# Designing a nanobody against an HPt domain-containing protein

The target is an HPt domain-containing protein from Ruegeria profundi.

Target sequence: MADLPLDADIFDTLQDTMGEGFVEDLVNTFLEEAPGLIKEMKAAMVVGDADKFRRGAHSLKSNANVFGATDLAKQARQLELGGLNSDNGPQIEALEDRYAEASAALIEWRDG

Starting nanobody, numbered sequentially along the chain: EVQLVESGGGLVQAGGSLRLSCVASGIILDDGLQAWYRQPPGNERDWVATIFSSGEFYADSVKGRFTVSRDNAKNTLYLQMNSLEPEDTATYYCWDLNRQIWGQGTLVTVSS

A model of the two together, with the target as the first chain:
């Protein structure tokens, strides 16, 4: 079985450190901005902008690590290190799958 | 060597301003989470401000007076402090969540 979308130790530590209400603010910021990062990476693929692609991947990785969204962060890191290549299509689809898993977990935590 | 180094502290009259800097070395600050904390003499360390992605968050006691910002080109986190009050007297520390590291601190003294 795949690991949970959020590393419980990391996410629990974040809540203990920052307070649950503040973590909701962080989650809202992430959910508002991460889709744009992915959109920017896709646009960079179309025009061949390797630096923009890597910067988007870097940002997504760094933001995901804050919440312990470790699988999302790992996928983003692979894209950051690998850069633009002919296989980016499937790689972005995997990234989107990891984002969907992480975002669903964050929303469930915030709303449940 | 990975470290954060604060500077810009000093003695200032009430109503004055200071700008603190936190320069990272051995790591690159990213879009993750960084924060400023302060420790008043003889007291516990208190949260002051947090920057995460495009979001800025402030303790109620400093809202409207302090501004946190990040300049990734200079690998530096800033805290602009305006309208300083004697209660702002403290050692100020910067902190990076993802790497779990603290700076050494810079002393701010606000005289009446």
């Amino acid at each position: 079985m795949a690991d949970l979308p959020l590393d419980a130790d990391i996410f629990d530590t974040l809540q203990d450190t920052m307070g649950e209400g503040f973590v909701e603010d962080l989650v809202n910021t992430f959910l508002e901005e991460a889709p744009g990062l992915i959109k920017e990476m896709k646009a960079a693929m179309v025009v061949g902008d390797a630096d923009k692609f890597r910067r988007g991947a870097h940002s997504l990785k760094s933001n995901a690590n804050v919440f312990g969204a470790t699988d999302l962060a790992k996928q983003a890191r692979q894209l950051e290190l690998g850069g633009l290549n002919s296989d980016n299509g499937p790689q972005i689809e995997a990234l989107e799958d990891r984002y969907a898993e992480a975002s669903a977990a964050l929303i469930e935590w915030r709303d449940g | 060597e990975v470290q954060l180094v604060e500077s810009g502290g000093g003695l200032v009259q009430a109503g004055g301003s200071l700008r603190l800097s936190c320069v990272a070395s051995g790591i690159i600050l990213d879009d993750g989470l960084q924060a400023w904390y302060r420790q008043p003499p003889g007291n516990e360390r208190d949260w002051v401000a947090t920057i995460f992605s495009s979001g800025e968050f402030y303790a109620d006691s400093v809202k409207g007076r302090f501004t946190v910002s990040r300049d990734n080109a200079k690998n530096t986190l800033y805290l602009q402090m305006n309208s300083l009050e004697p209660e702002d007297t403290a050692t100020y520390y910067c902190w990076d969540l993802n790497r779990q590291i603290w700076g050494q601190g810079t002393l701010v003294t606000v005289s009446s």

Every structure and binding outcome here comes from computation, not experiment.

## Design 1

Problem: How does the starting nanobody respond to L33→I + S54→A + N98→D, one mutation in each CDR?

Solution: Computed binding drops sharply. L33 lies against target M18, L26 and V66, while S54 hydrogen-bonds to target E33 and N98 to the backbone of target S62. The variant has no reliable pose, so the cause is unclear. The start remains the parent sequence, the best so far.

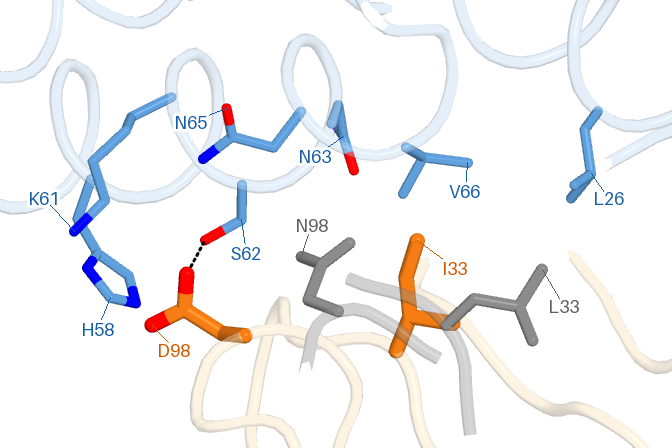
L33→I and N98→D near target L26, S62 and V66, with old side chains gray, new ones orange and target residues blue. The close-ups each come from a single predicted structure, whose polar contacts are dashed; the description keeps to bonds found in a majority of the models.

## Design 2

Problem: What follows from D31→A + S53→Q + F57→R, in CDR1 and CDR2?

Solution: This design scores far below the parent sequence. The binder shifts: A31 loses the hydrogen bond to target S59, and Q53 bonds there instead of to target E33. Where F57 covers target F22, D25 and L26, R57 keeps only F22. A charged side chain may suit that largely oily surface poorly.

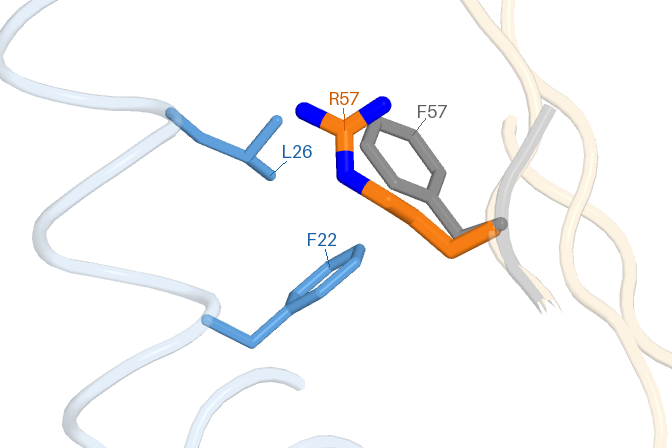
F57→R near target F22 and L26, with the old binder laid onto the new pose.

## Design 3

Problem: What does D31→L do alone in CDR1?

Solution: Computed binding goes down. Leucine touches target S59 but cannot hydrogen-bond to it as aspartate does. Binder D30 also loses its packing against target H58, and binder L33 against target M18, suggesting that leucine unsettles the loop.

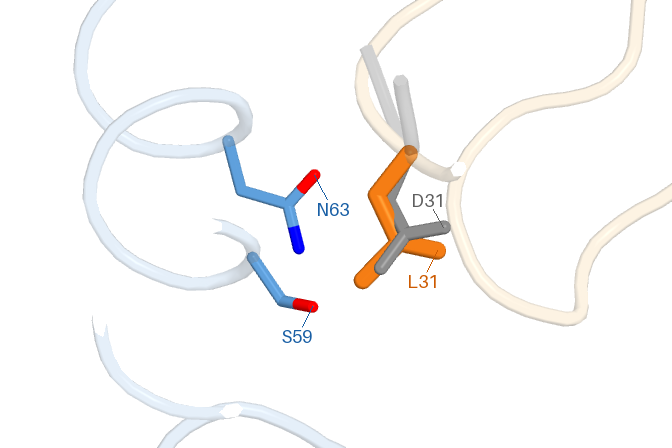
D31→L beside target S59 and N63.

## Design 4

Problem: How does D31→G + S54→L + L97→F fare across the three CDRs?

Solution: The combination is predicted to be very damaging. G31 bonds through its backbone to target S62, and L54 trades a hydrogen bond for packing on target F30, E33, L37 and N63. F97 reaches beyond target V66 to I10, T13 and L14. Binder D30 lets go of target H58 and S62, but the contacts do not single out a cause.

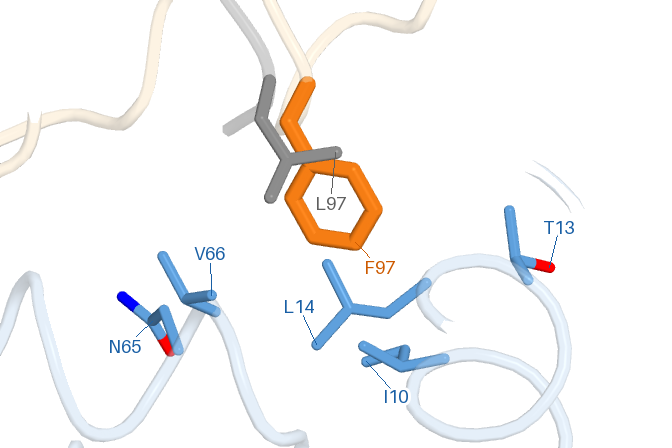
L97→F among target I10, T13, L14 and V66.

## Design 5

Problem: What happens with two small-to-medium polar replacements, D31→S + F57→Q?

Solution: Computed binding falls steeply. No dependable pose emerges. Serine shortens the side chain facing target S59, and glutamine removes the ring lying on target F22 and L26. Losing that nonpolar cover is a plausible, unproven cause.

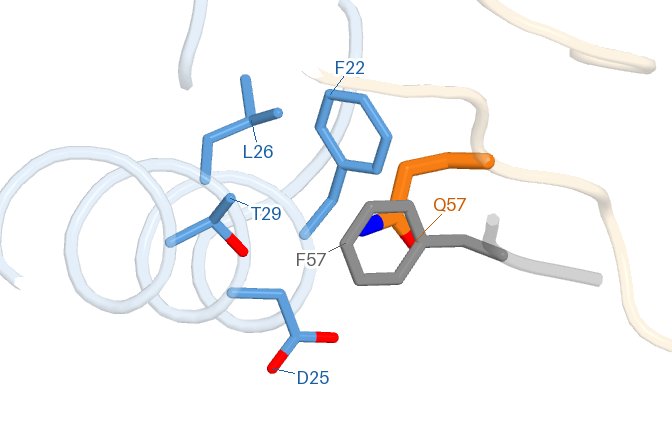
F57→Q with target F22, D25, L26 and T29.

## Design 6

Problem: How does D31→K + N98→T, in CDR1 and CDR3, compare with the parent sequence?

Solution: It scores below it. K31 bonds through its backbone to target N63 but loses aspartate's hydrogen bond to target S59. T98, perhaps too short, gives up the bond to the backbone of target S62 and finds no lasting replacement. Either change could be responsible.

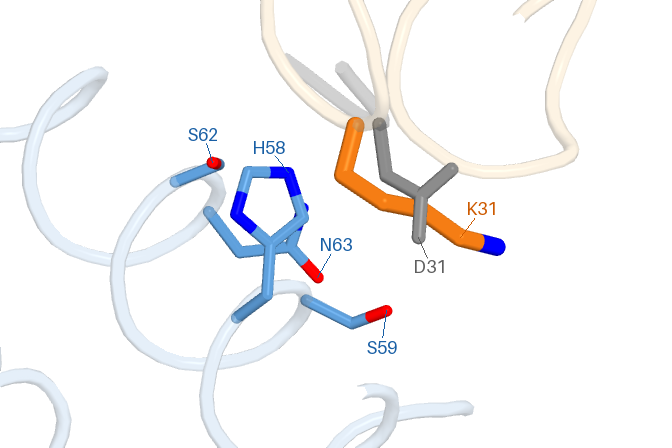
D31→K near target H58, S59, S62 and N63.

## Design 7

Problem: What is the effect of D31→G alone?

Solution: Computed binding goes up, and this becomes the parent sequence. Glycine only grazes target S59, S62 and N63, but its neighbors rearrange. Binder I28 now rests on target H58, and binder D30 leaves target S62 to hydrogen-bond with H58 and S59. Removing the side chain probably gives CDR1 the room or flexibility to settle against this helix.

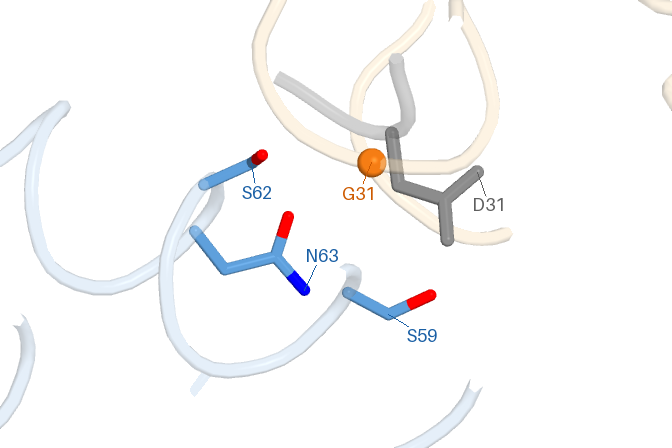
D31→G beside target S59, S62 and N63.

## Design 8

Problem: What comes of F52→I + S54→R in CDR2?

Solution: The pair is predicted to be highly damaging. F52 sits among target L26, T29, F30, N63, V66 and F67, a mostly hydrophobic patch that isoleucine may cover poorly. Arginine could in principle pair with target E33, the partner of S54, but no trustworthy pose supports this.

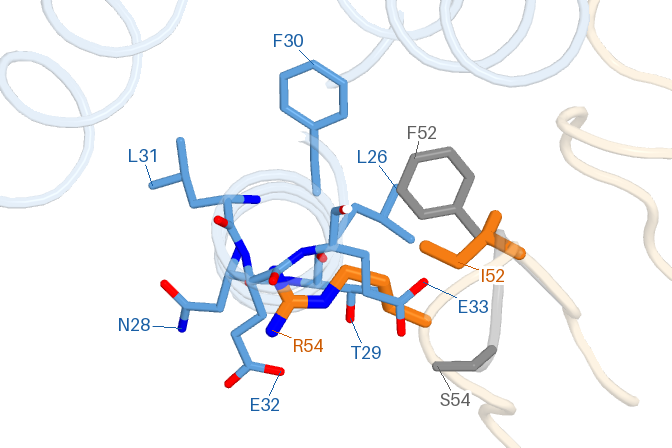
F52→I and S54→R laid onto the earlier pose, near target L26, F30 and E33.

## Design 9

Problem: How do two asparagines, G31→N + S54→N, perform?

Solution: They score below the parent sequence. N31 gains a hydrogen bond to target S59, and N54 keeps one to target E33. However, binder D30 loses its own bond to S59, and binder G32 its backbone bond to target N63. A side chain at 31 seems to compete with its neighbors.

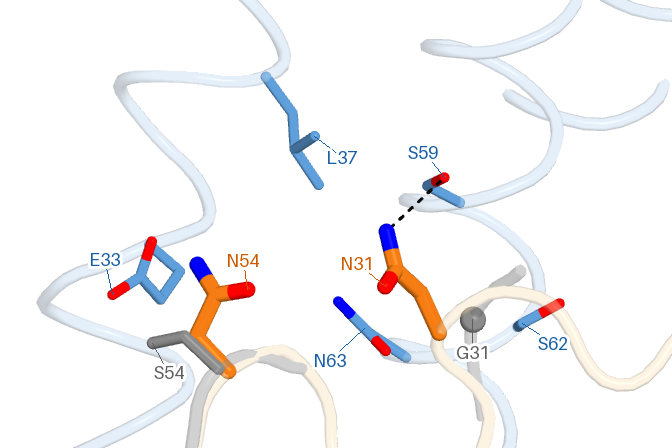
G31→N and S54→N with target E33, S59 and N63.

## Design 10

Problem: Where does I28→V + F52→I + F57→R, in CDR1 and CDR2, leave the binder?

Solution: Its computed binding is much lower. Valine trims the side chain on target H58, and both rings flanking target L26 disappear. The pose is too uncertain to read, though lost aromatic packing is a reasonable suspect.

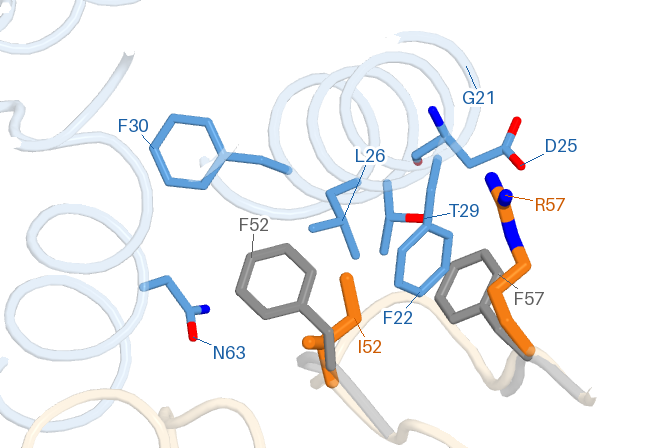
F52→I and F57→R laid onto the earlier pose, near target F22, L26 and F30.

## Design 11

Problem: What do G31→R + G32→S + W95→Y do in CDR1 and CDR3?

Solution: Together they are predicted to be strongly damaging. R31 forms a salt bridge with target E33, but S32 loses the backbone bond to target N63, and Y95 loses tryptophan's contact with target M18. Binder I28 also leaves target H58. One new charge pair apparently cannot offset these losses.

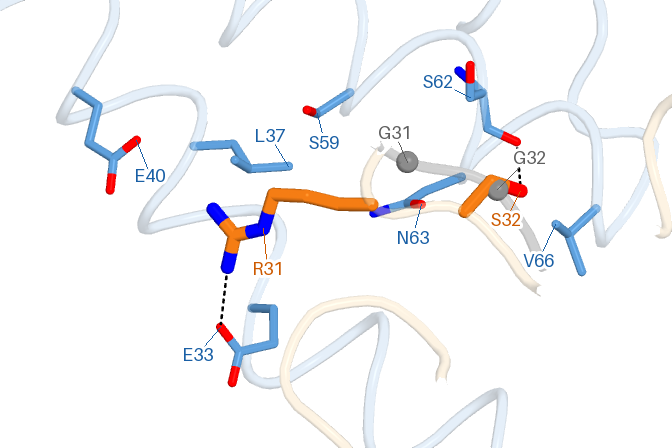
G31→R and G32→S near target E33, S59 and N63.

## Design 12

Problem: What results from two larger CDR2 residues, F52→W + S54→R?

Solution: The design scores well below the parent sequence. It yields no convincing pose. Tryptophan is aromatic but may crowd the space F52 occupies by target L26, F30 and V66. R54, facing target E33, is shared with design 8 and could also be at fault.

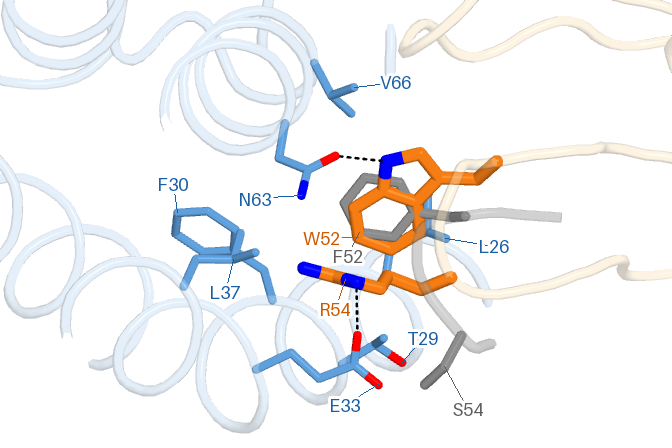
F52→W and S54→R with target L26, F30, E33 and V66.

## Design 13

Problem: How does the binder take D30→N + F52→L + S53→I, in CDR1 and CDR2?

Solution: Computed binding goes down heavily. N30 removes a charge near target H58 and S59, L52 replaces the ring on target F30 and F67, and I53 lacks the hydroxyl that bonds to target E33. Without a credible pose, their effects cannot be separated.

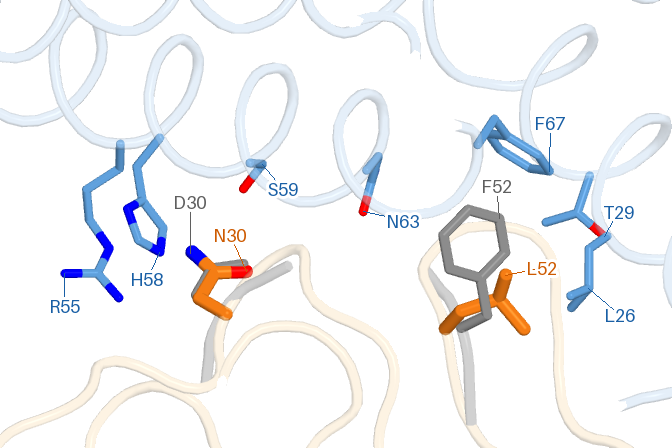
F52→L and D30→N laid onto the earlier pose, near target L26, H58 and F67.

## Design 14

Problem: What does D30→M + L97→F bring to CDR1 and CDR3?

Solution: It scores above the parent sequence and replaces it. M30 gives up the hydrogen bond to target S59, keeps the backbone bond to target H58, and lies along R55 and H58. F97 adds target T13 and L14 to leucine's contact with V66, while binder W95 regains target T17. Broader nonpolar contact probably helps, though the two mutations share the credit.

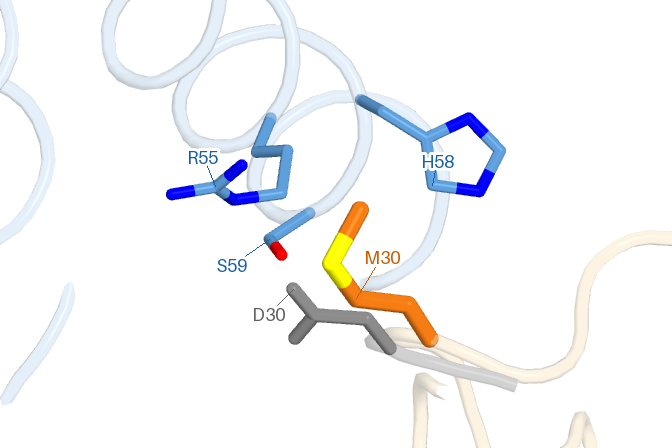
D30→M beside target R55, H58 and S59.

## Design 15

Problem: What happens when three consecutive CDR2 residues change, S53→G + S54→L + G55→A?

Solution: The set is predicted to be advantageous and is carried forward. Both serine side-chain bonds to target E33 go, but L54 keeps a backbone bond and packs against that glutamate. A55 meets target T29, which glycine scarcely reaches. Close packing may be worth more here than the hydroxyls.

G31, L54 and F97 also occur together in design 4, with a much poorer prediction, so their surroundings appear to matter.

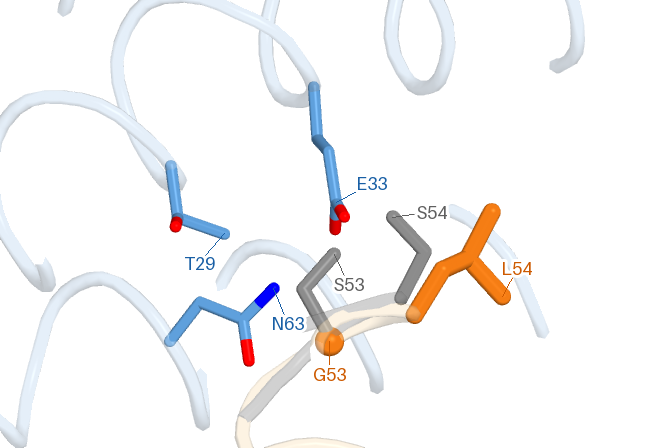
S54→L and S53→G near target T29, E33 and N63.

## Design 16

Problem: How does G32→Q + F52→R + A55→S, in CDR1 and CDR2, turn out?

Solution: Computed binding declines sharply. The binder finds no well-defined pose. Q32 adds bulk where glycine's backbone bonds to target N63, and S55 adds polarity by target T29. R52 brings a charge to the oily patch around target F30, which is probably costly.

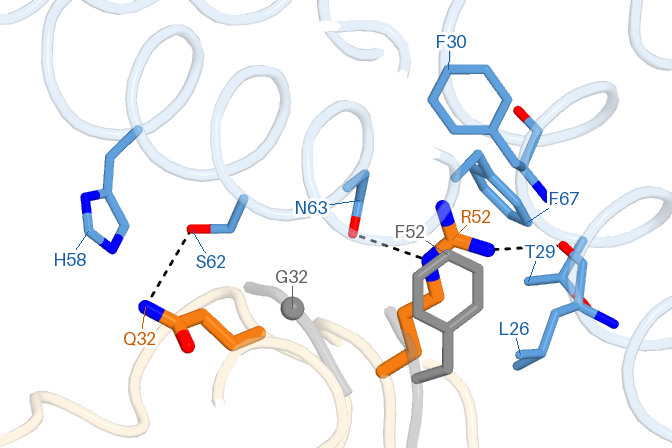
F52→R and G32→Q with target L26, F30, N63 and F67.

## Design 17

Problem: What is the outcome of G53→S + F57→D in CDR2?

Solution: The pair is predicted to be damaging. S53 recovers its hydrogen bond to target E33, but binder L54 loses its hold there. D57 keeps only target F22, dropping D25 and L26. Aspartate offers little nonpolar surface and may be repelled by target D25.

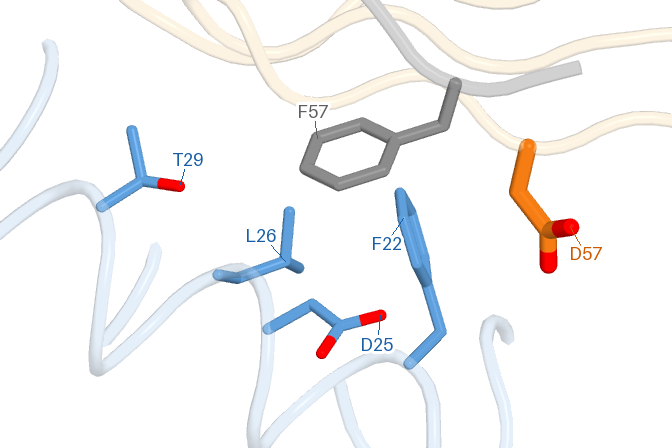
F57→D with target F22, D25, L26 and T29.

## Design 18

Problem: What does L33→M do alone in CDR1?

Solution: It is predicted to be tolerated, scoring level with the parent sequence, which is retained. Methionine, similarly hydrophobic, meets the same target M18, L26 and V66. Binder W47 loses target F22 and binder F97 loses target T13, at no evident cost.

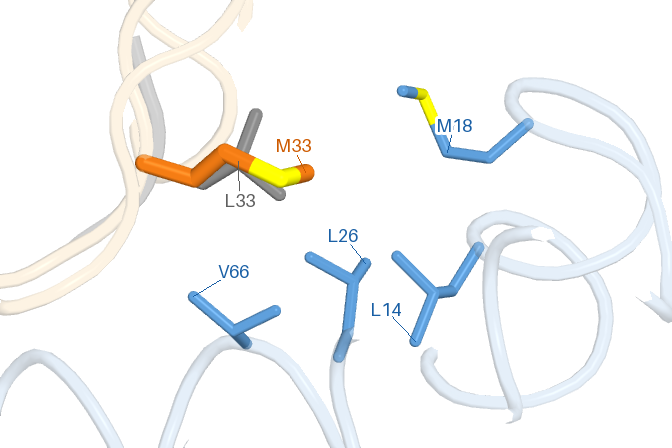
L33→M among target L14, M18, L26 and V66.

## The final nanobody

Design 15 is the best overall, with a confidently modelled interface and computed binding far above the start. It carries D30→M + D31→G + S53→G + S54→L + G55→A + L97→F.

Final sequence: EVQLVESGGGLVQAGGSLRLSCVASGIILMGGLQAWYRQPPGNERDWVATIFGLAEFYADSVKGRFTVSRDNAKNTLYLQMNSLEPEDTATYYCWDFNRQIWGQGTLVTVSS

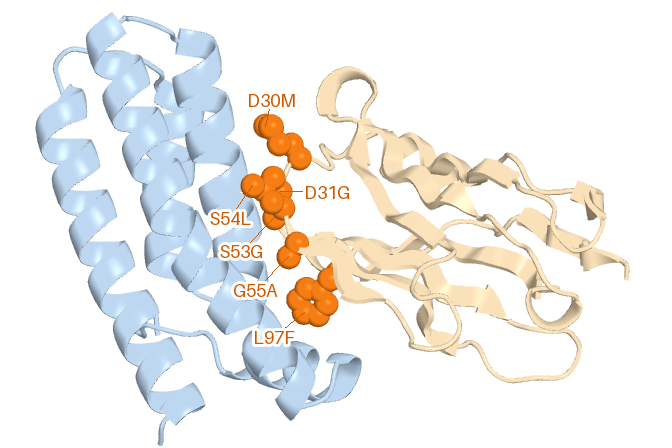
The final complex, with the target pale blue, the binder pale orange and side chains that differ from the start as orange spheres.

## What this target wants

The predictions favor hydrophobic cover across the target's helices. Binder F52 occupies the patch around target L26, F30, V66 and F67, while binder F57, W47 and T50 meet target F22. Every design replacing either phenylalanine scores lower, although neither is changed alone. Binder position 33 accepts leucine or methionine, and W95 and F97 cover the target helix bearing T13, L14, T17 and M18.

In CDR1, the predictions favor glycine at 31, the only gain traced to a single mutation, with I28 and M30 on target H58. The best design keeps hydrogen bonds from binder G32 to target N63 and from binder N98 to target S62. In CDR2, G53, L54 and A55 are favored as a set beside target T29 and E33.

The predictions argue against side chains at binder 31 and 32, polar or charged replacements for the rings at 52 and 57, and new hydrogen bonds or salt bridges that come at the expense of neighboring contacts.